User: The target is a Dabb family protein from Bacteroidota, paired with a 74-residue minibinder.

Target sequence: MKNILVLLIFLLLSLNACKQADLQQQLEACHAELLEKSQEQEILQIETPLVHTVYLKIREDISPENLAGLIEGVKTLNQIQGVKHLKTGTFENLGDERALAEYGLVLQMEFQSEADYRSYQQDSIHLAFKKNAGPLLAGPPATYDFIKK

Starting binder: SRAVDEFKAAILRRLRALARQGDTPEVRQGMFEAFQEVRERAERIRRAGGPGAEQQAQELLDFADLIFIYFFEI

Backbone model:
């Protein structure tokens, strides 16, 4: 659903000032093309069967204040309708060399359905969190989503 | 400004070329690098100063925000 449109807009950018709506449409079409290359699947029913886990690669130069703010920002995601059992924490080295040590912060939440997950992704609280989090990252987030058994 | 517009257009072309390759970790890394490049350009403009620098920098920071929001799920 966040996956549609852009090609018309580049034609309008040449000699004129870009319109804000045109830029958003181009970004949406580019994103839709990326998602079209991705594939999705259905979910089995349990109380909160869908688990969404995100690993954040935090900049090494992050200040203690900004890290604390980022963690508080994650906690605000709990206000979003449909988000259940939100957990977050910092990497702890337990001596396993396979550990994903490059990801300094993890968050995890659960949903009753894929629809709730998609609503979460579009929620204004989540979008504000992403705006604040992006500058503090050293690379793309990684995700691991799974169905409880 | 024309330079800012041309830079945005170049970033959009790069993001589209990446998207056409598929959804892989390498493509996601490239999109993140594009996001960082926009932010770095905005910071350079702000540091250099001069007429319109703050407005141009903010325009680029807004663009970077949209890139991150559209391409990276958290």
């Amino acid at each position: 659903m966040k996956n549609i449109l852009v090609l018309l807009i580049f034609l309008l950018l040449s000699l004129n000032a870009c319109k804000q709506a045109d830029l958003q449409q181009q970004l949406e079409a580019c994103h839709a093309e990326l998602l079209e290359k991705s594939q999705e699947q259905e979910i089995l029913q349990i109380e909160t069967p869908l688990v969404h886990t995100v690993y954040l690669k935090i900049r090494e130069d992050i200040s203690p204040e900004n890290l604390a703010g980022l963690i508080e920002g994650v906690k605000t995601l709990n206000q979003i309708q449909g988000v259940k059992h939100l957990k977050t924490g910092t990497f702890e080295n337990l001596g396993d060399e396979r550990a994903l040590a490059e990801y300094g912060l993890v968050l995890q939440m659960e949903f009753q359905s894929e629809a709730d997950y998609r609503s979460y992704q579009q929620d204004s609280i989540h979008l504000a969190f992403k705006k604040n989090a992006g500058p503090l990252l050293a690379g793309p987030p990684a995700t691991y989503d799974f169905i409880k058994k | 400004s024309r330079a800012v517009d041309e830079f945005k257009a170049a970033i959009l072309r790069r993001l589209r070329a990446l998207a056409r390759q598929g959804d892989t970790p390498e493509v996601r890394q490239g999109m993140f690098e594009a996001f960082q490049e926009v932010r770095e350009r905005a910071e350079r403009i702000r540091r250099a100063g001069g007429p319109g620098a703050e407005q141009q920098a903010q325009e680029l920071l807004d663009f970077a925000d949209l890139i991150f929001i559209y391409f990276f799920e958290i």

Where is the site?

Advisor: It includes the target's strand residues Val54 and Leu56, helical residues from Tyr120 to Pro135, and a loop from Leu137 to Pro141. All structures and binding outcomes here are computed, not measured. Each design alters the best binder so far, called the baseline.

User: What happens with aspartate 5 to serine and phenylalanine 72 to leucine?

Advisor: Binder Asp5 has no steady contact, while Phe72 rests against target Pro140 and Pro141. Predicted binding is about the same, so the baseline stays. Leu72 keeps its backbone hydrogen bond to target Lys130 but loses Pro141 as the pose shifts. Leucine may be bulky enough to substitute.

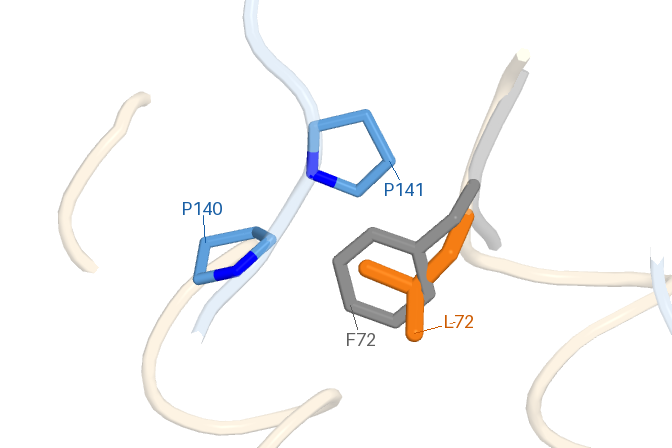
Phenylalanine 72 to leucine, with the old side chain gray, the new one orange, and target Pro140 and Pro141 blue. Each close-up shows one of several predicted models, with close polar atoms joined by dashes; only those that persist from model to model count as bonds in the text.

User: And phenylalanine 32 to tyrosine with phenylalanine 71 to glutamine?

Advisor: Binder Phe32 lies along target Leu137 to Pro140, and Phe71 meets target Cys30, His31 and Leu34. This design is expected to bind comparably and is not kept. Tyr32 adds a hydrogen bond to the target's Leu137 backbone, while Gln71 loses contact. Either both matter little or they cancel.

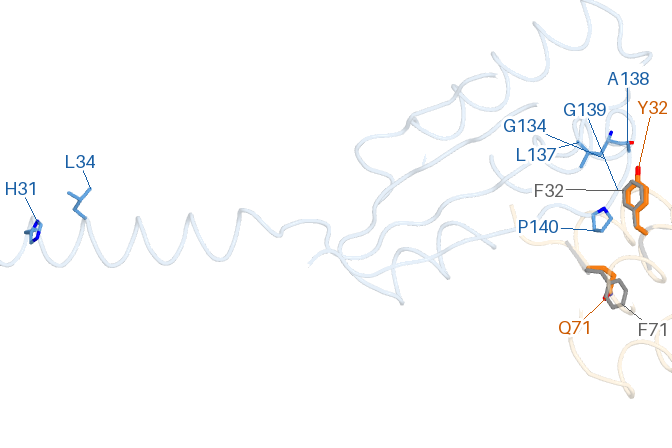
Phenylalanine 32 to tyrosine and phenylalanine 71 to glutamine, with target His31, Leu34 and Leu137 to Pro140.

User: What about arginine 20 to alanine and phenylalanine 72 to valine?

Advisor: Binder Arg20 grazes target Glu33 and Lys37, and Phe72 covers target Pro140 and Pro141. The pair is predicted to diminish binding and is dropped. No reliable pose emerges, but valine may be too short for the prolines.

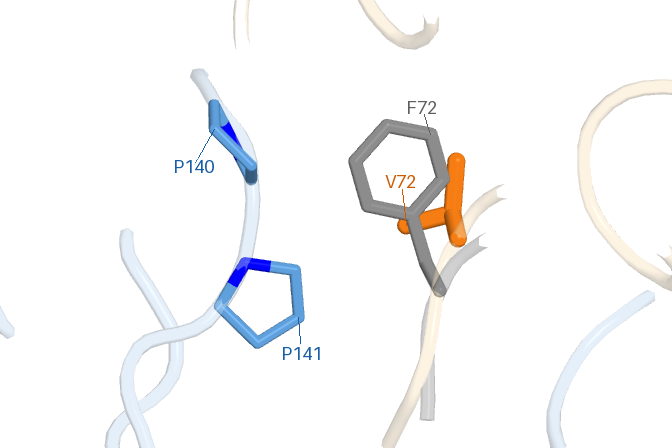
Phenylalanine 72 to valine, beside target Pro140 and Pro141.

User: Phenylalanine 35 to histidine, phenylalanine 68 to lysine and glutamate 73 to aspartate?

Advisor: Binder Phe35 touches target Gly134 and Pro135, Phe68 sits among target Lys130, Gly134, Leu137 and Pro141, and Glu73 meets target Gln121. A weaker binder is expected, so the baseline holds. Its placement is uncertain, though lysine plausibly suits that largely nonpolar patch poorly.

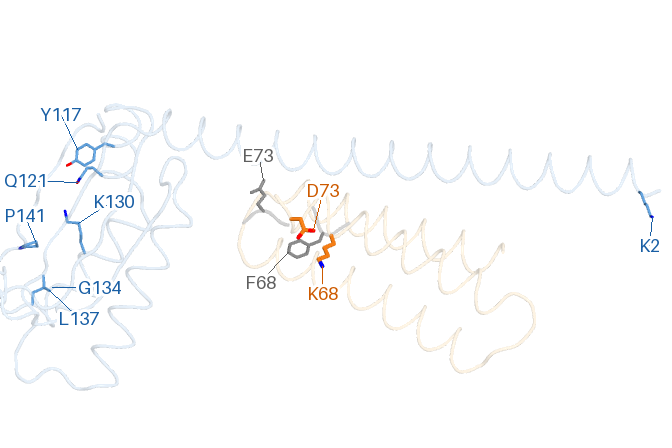
Phenylalanine 68 to lysine and glutamate 73 to aspartate, with target Gln121, Lys130, Leu137 and Pro141.

User: How about glutamine 29 to glutamate, alanine 48 to arginine and tyrosine 70 to histidine?

Advisor: Binder Gln29 touches target Pro140, Ala48 has no steady partner, and Tyr70 engages target Leu27, Glu28 and His31. These changes are predicted to stabilize the complex, and the design becomes the baseline. The pose shifts, and Glu29 forms a salt bridge with target Lys57, while Arg48 and His70 make no lasting contact. The charge pair may help, but no change is isolated.

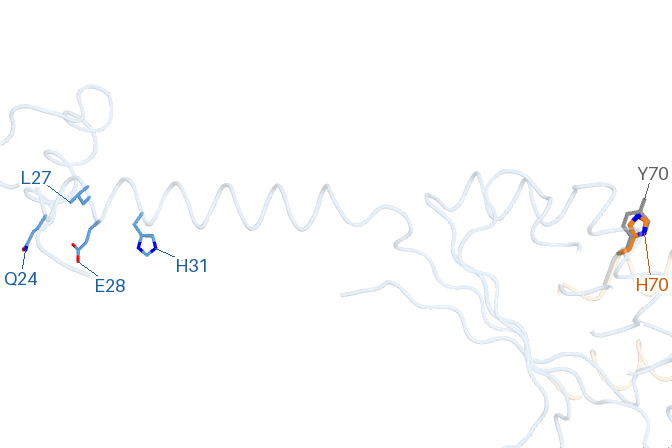
Tyrosine 70 to histidine, near target Leu27, Glu28 and His31.

User: Then glutamate 29 to alanine and phenylalanine 35 to tyrosine?

Advisor: Binder Glu29 holds that salt bridge, and Phe35 now touches only target Gly134. Predicted binding is essentially unchanged, and the baseline stays. Tyr35 keeps its contact, while Ala29 merely brushes target Pro140, suggesting the bridge is dispensable.

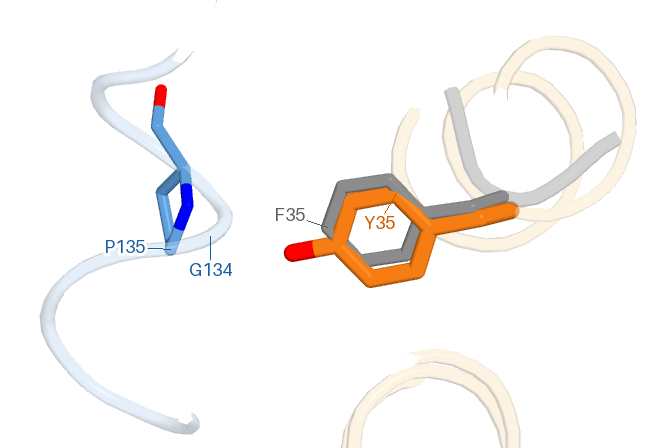
Phenylalanine 35 to tyrosine, beside target Gly134 and Pro135.

User: What of glutamate 29 to asparagine, phenylalanine 32 to leucine and phenylalanine 68 to methionine?

Advisor: Binder Glu29 pairs with target Lys57, while Phe32 and Phe68 both meet target Leu137 and nearby residues. The design is expected to be a far weaker binder and is discarded. It has no dependable pose. Broad rings may cover this surface better than aliphatic chains.

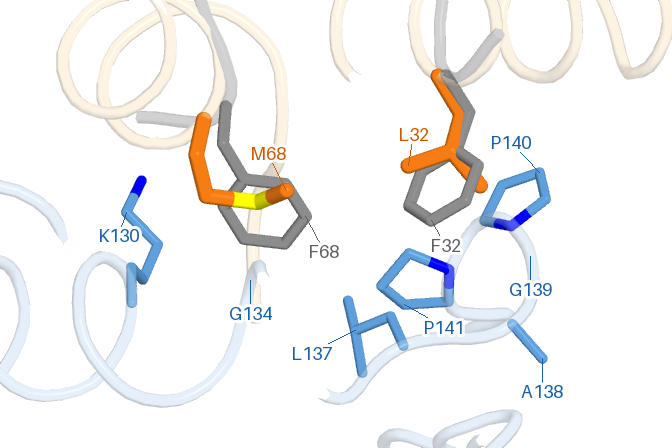
Phenylalanine 32 to leucine and phenylalanine 68 to methionine, with target Lys130, Gly134 and Leu137 to Pro141.

User: And phenylalanine 68 to histidine with phenylalanine 72 to tyrosine?

Advisor: Both binder rings touch target Pro141, with Phe68 also against target Leu137. The changes are predicted to destabilize the complex greatly and are dropped. The new contacts are uncertain, but burying polar ring atoms without partners could be costly.

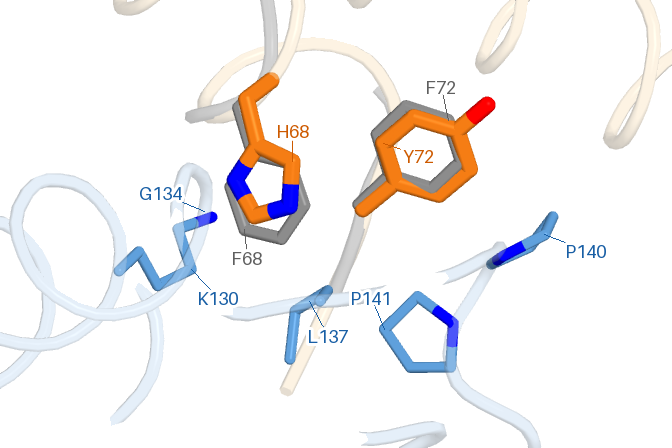
Phenylalanine 68 to histidine and phenylalanine 72 to tyrosine, with target Lys130, Leu137, Pro140 and Pro141.

User: Glutamate 29 to lysine, glutamine 36 to lysine and arginine 39 to glutamine?

Advisor: Binder Glu29 pairs with target Lys57, Gln36 skims target Leu137 and Ala138, and Arg39 leans on target Pro135. This set is predicted to diminish binding, leaving the baseline in place. Without a reliable pose, repulsion between binder Lys29 and target Lys57 is only a possibility.

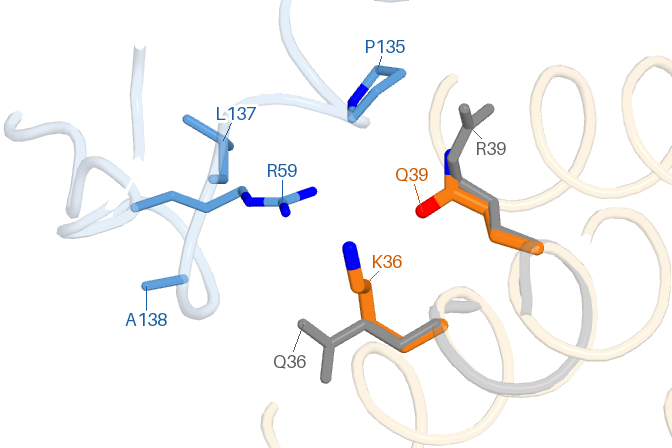
Glutamine 36 to lysine and arginine 39 to glutamine, with target Arg59, Pro135, Leu137 and Ala138.

User: What do leucine 12 to alanine and glutamate 73 to proline do?

Advisor: Binder Leu12 has no steady contact in this baseline, and Glu73 touches target Gln121. Together the changes are predicted to boost binding greatly, and both carry forward. Ala12 stays off the interface, Pro73 lightly touches target Gln121, Lys130 and Pro141, and binder Phe68 loses target Pro141. These contacts do not explain the gain, though proline may stiffen the binder's tail in a useful shape.

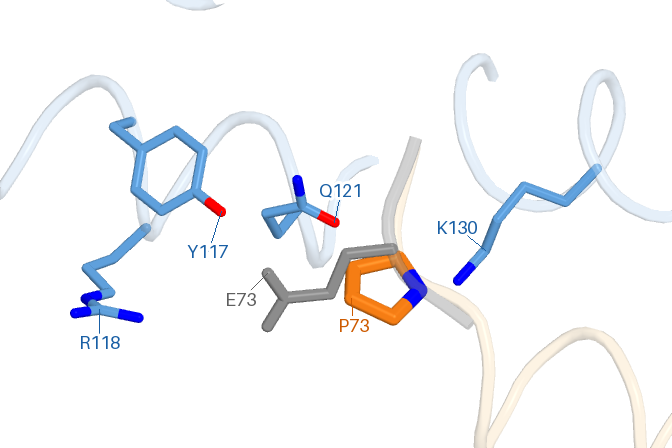
Glutamate 73 to proline, near target Tyr117, Arg118, Gln121 and Lys130.

User: Aspartate 65 to tryptophan, phenylalanine 68 to glutamine and phenylalanine 72 to glutamate?

Advisor: Binder Asp65 meets target Lys131, Phe68 meets target Lys130, Gly134 and Leu137, and Phe72 covers target Pro140 and Pro141. A much weaker binder is expected, so nothing is kept. No clear pose results, perhaps because polar side chains replace rings on a nonpolar surface.

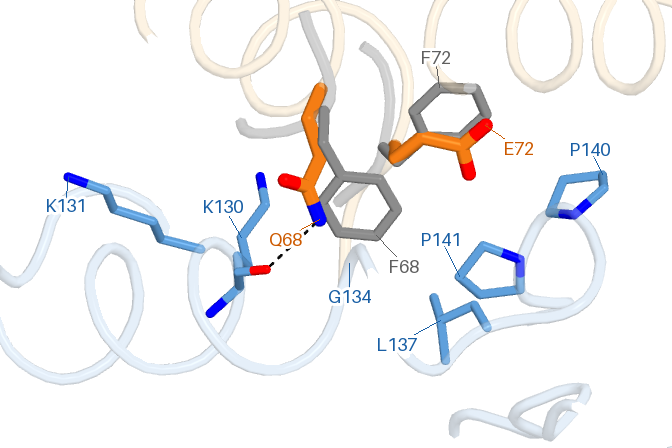
Phenylalanine 68 to glutamine and phenylalanine 72 to glutamate, with target Lys130, Leu137, Pro140 and Pro141.

User: How about alanine 3 to glutamate and arginine 16 to glutamate?

Advisor: Both lie in the binder's first helix, without steady target contact. The pair is predicted to stabilize the complex and joins the baseline. Neither glutamate gains a partner, so contacts offer no explanation. Added negative charge might complement the site's lysines from a distance.

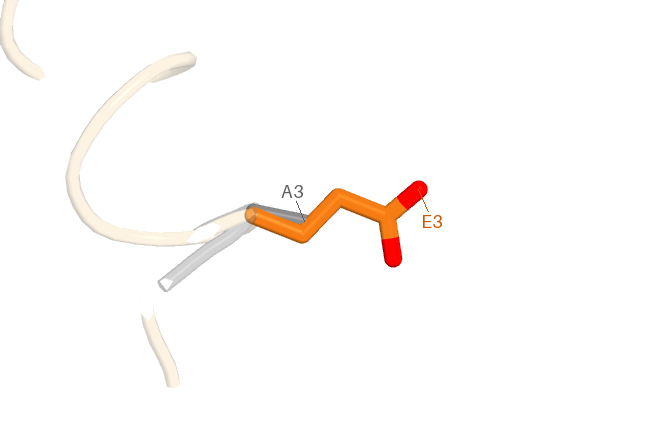
Alanine 3 to glutamate, with no target residue close enough to draw.

User: And phenylalanine 32 to asparagine with isoleucine 74 to proline?

Advisor: Binder Phe32 lines the target loop. Ile74, the binder's terminal residue, nestles among target Val54, Leu56, Phe129, Lys130 and Pro141, its backbone hydrogen bonding to target His52, Tyr120, Gln121 and His126. The changes are predicted to diminish binding sharply and are dropped. The pose is unresolved, but proline could distort those bonds, and asparagine offers little nonpolar surface.

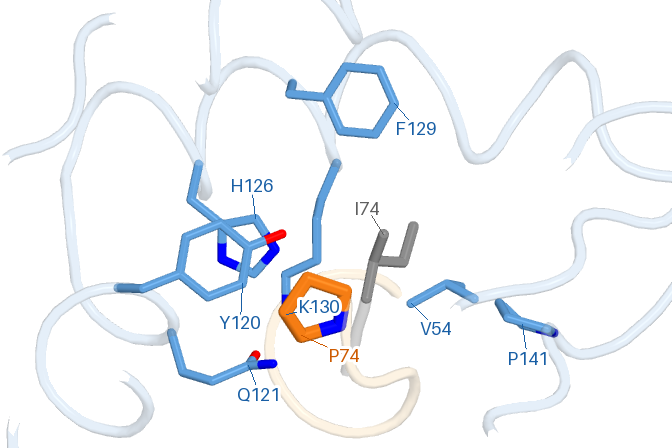
Isoleucine 74 to proline, laid onto the earlier pose, with target Val54, Tyr120, His126 and Phe129.

User: Phenylalanine 35 to tryptophan, aspartate 65 to phenylalanine and phenylalanine 72 to isoleucine?

Advisor: Binder Phe35 touches target Gly134, Asp65 target Lys131, and Phe72 target Pro140 and Pro141. This design is predicted to destabilize the complex severely and is set aside. Trp35 adds target Pro135 and Phe65 adds target Leu127, but Ile72 loses target Pro140. Binder Ile69 trades packing against target Lys130 for Leu127, and binder Ile74 loses its bond to target Tyr120. Disturbing the tail may outweigh the added contacts.

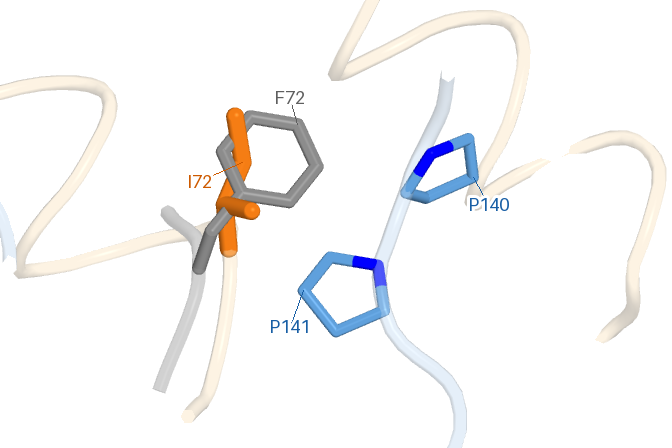
Phenylalanine 72 to isoleucine, beside target Pro140 and Pro141.

User: What about phenylalanine 35 to aspartate and arginine 39 to tryptophan?

Advisor: These binder residues rest on target Gly134 and Pro135, respectively. The result is expected to be a far weaker binder, and the baseline stands. Trp39 reaches both target residues, while Asp35 loses contact. A small, charged side chain probably replaces the ring poorly, although tryptophan may contribute.

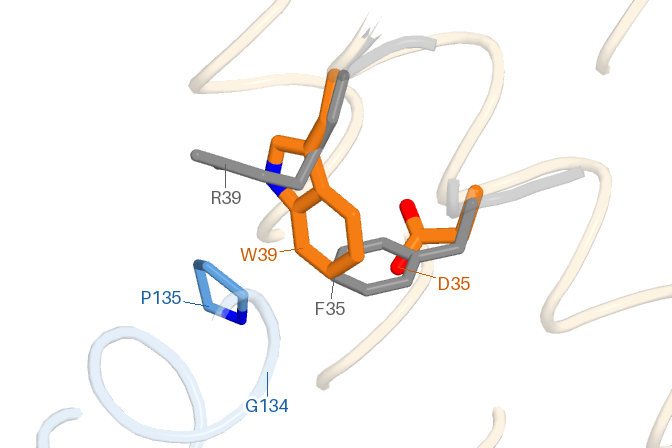
Arginine 39 to tryptophan and phenylalanine 35 to aspartate, with target Gly134 and Pro135.

User: Arginine 39 to serine and isoleucine 74 to leucine?

Advisor: Binder Arg39 touches target Pro135, and Ile74 fills the pocket around target Val54. The changes are predicted to diminish binding and are not kept. Ser39 loses contact, and Leu74 keeps its backbone bonds but misses Val54. Binder Ile69 gains target Lys131, apparently too little to offset the lost packing.

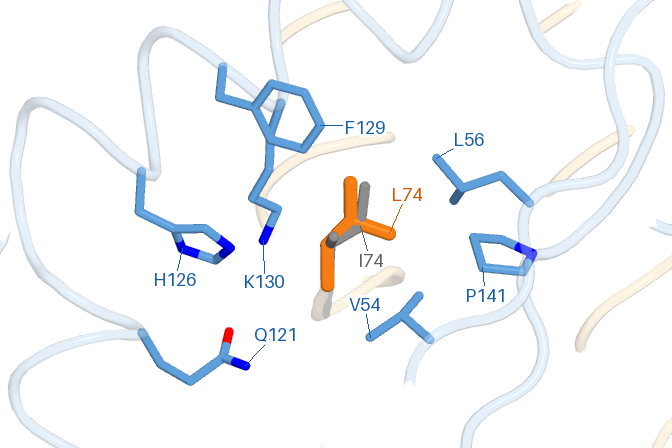
Isoleucine 74 to leucine, among target Val54, Leu56, Phe129 and Pro141.

User: Phenylalanine 32 to tyrosine, arginine 39 to lysine and isoleucine 74 to proline?

Advisor: The old binder residues meet the target's loop, Pro135 and pocket, respectively. A much weaker binder is expected, so the baseline remains. No trustworthy pose emerges. Proline is the likeliest cause, since Tyr32 is tolerated in an earlier design and lysine preserves the charge.

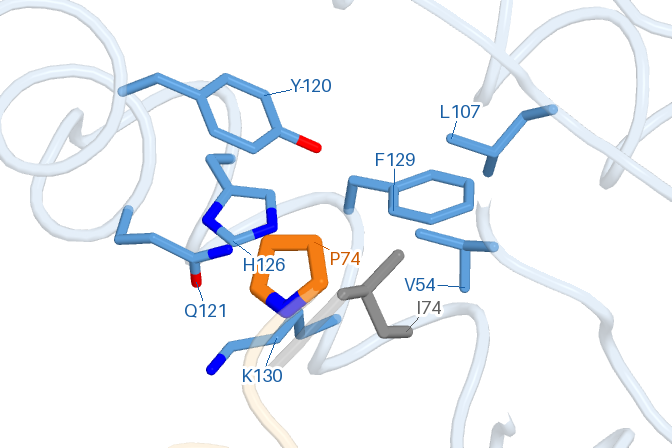
Isoleucine 74 to proline, overlaid on the earlier pose, with target Val54, Leu107, Tyr120 and Phe129.

User: And phenylalanine 35 to glycine, phenylalanine 68 to tryptophan and isoleucine 69 to valine?

Advisor: Binder Phe35 and Phe68 share target Gly134, while Phe68 and Ile69 press against target Lys130. The set is predicted to destabilize the complex greatly and is dropped. Trp68 gains target Pro141 and a hydrogen bond to the Lys130 backbone, but Gly35 loses contact and Val69 keeps only its backbone bond. Lost packing and a helix loosened by glycine could be responsible.

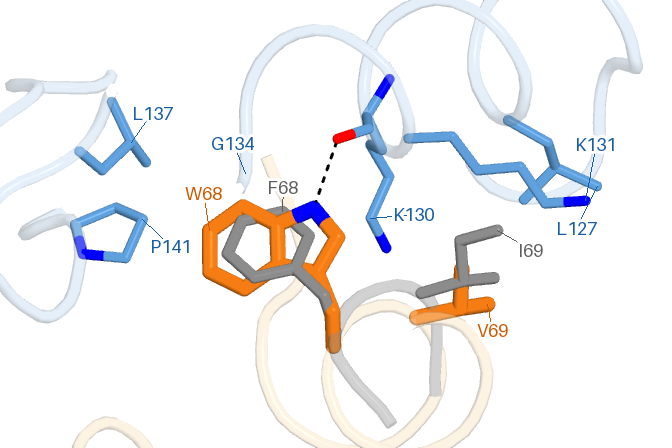
Phenylalanine 68 to tryptophan and isoleucine 69 to valine, with target Lys130, Gly134, Leu137 and Pro141.

User: Which design is best overall?

Advisor: It combines alanine 3 to glutamate, leucine 12 to alanine, arginine 16 to glutamate, glutamine 29 to glutamate, alanine 48 to arginine, tyrosine 70 to histidine and glutamate 73 to proline. It is expected to be a far stronger binder than the start, with a confidently modelled interface.

Final binder: SREVDEFKAAIARRLEALARQGDTPEVREGMFEAFQEVRERAERIRRRGGPGAEQQAQELLDFADLIFIHFFPI

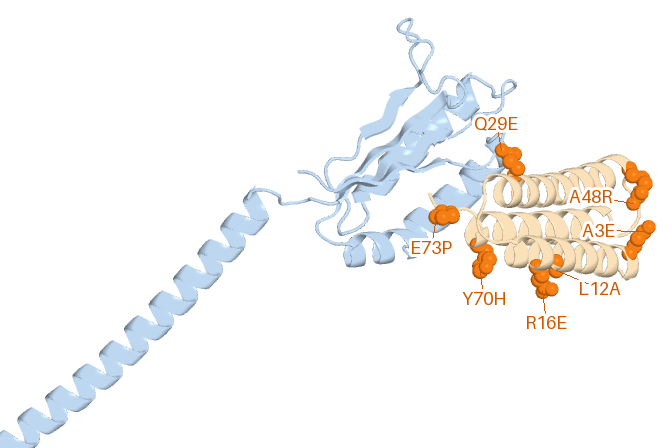
The whole final complex, with the target pale blue, the binder pale orange and changed side chains as orange spheres.

User: What does this target want from a binder?

Advisor: The predictions favor isoleucine at binder position 74, filling the target's nonpolar pocket with its backbone free to hydrogen bond. They favor aromatic rings at binder positions 32 and 35, against the target's loop and Gly134, and phenylalanine at 68 and 72, although leucine appears tolerated at 72. Binder Ile69 and Arg39 add packing against target Lys130 and Pro135. Binder Glu29 ends up touching target Pro140 without its salt bridge.

Proline at binder position 73 and a more acidic first helix accompany predicted gains, though neither has a clear contact explanation. Because changes come in groups, the cautions are inferences too. The predictions disfavor proline at binder position 74, polar replacements at 68, polar or beta-branched ones at 72, and aspartate or glycine at 35.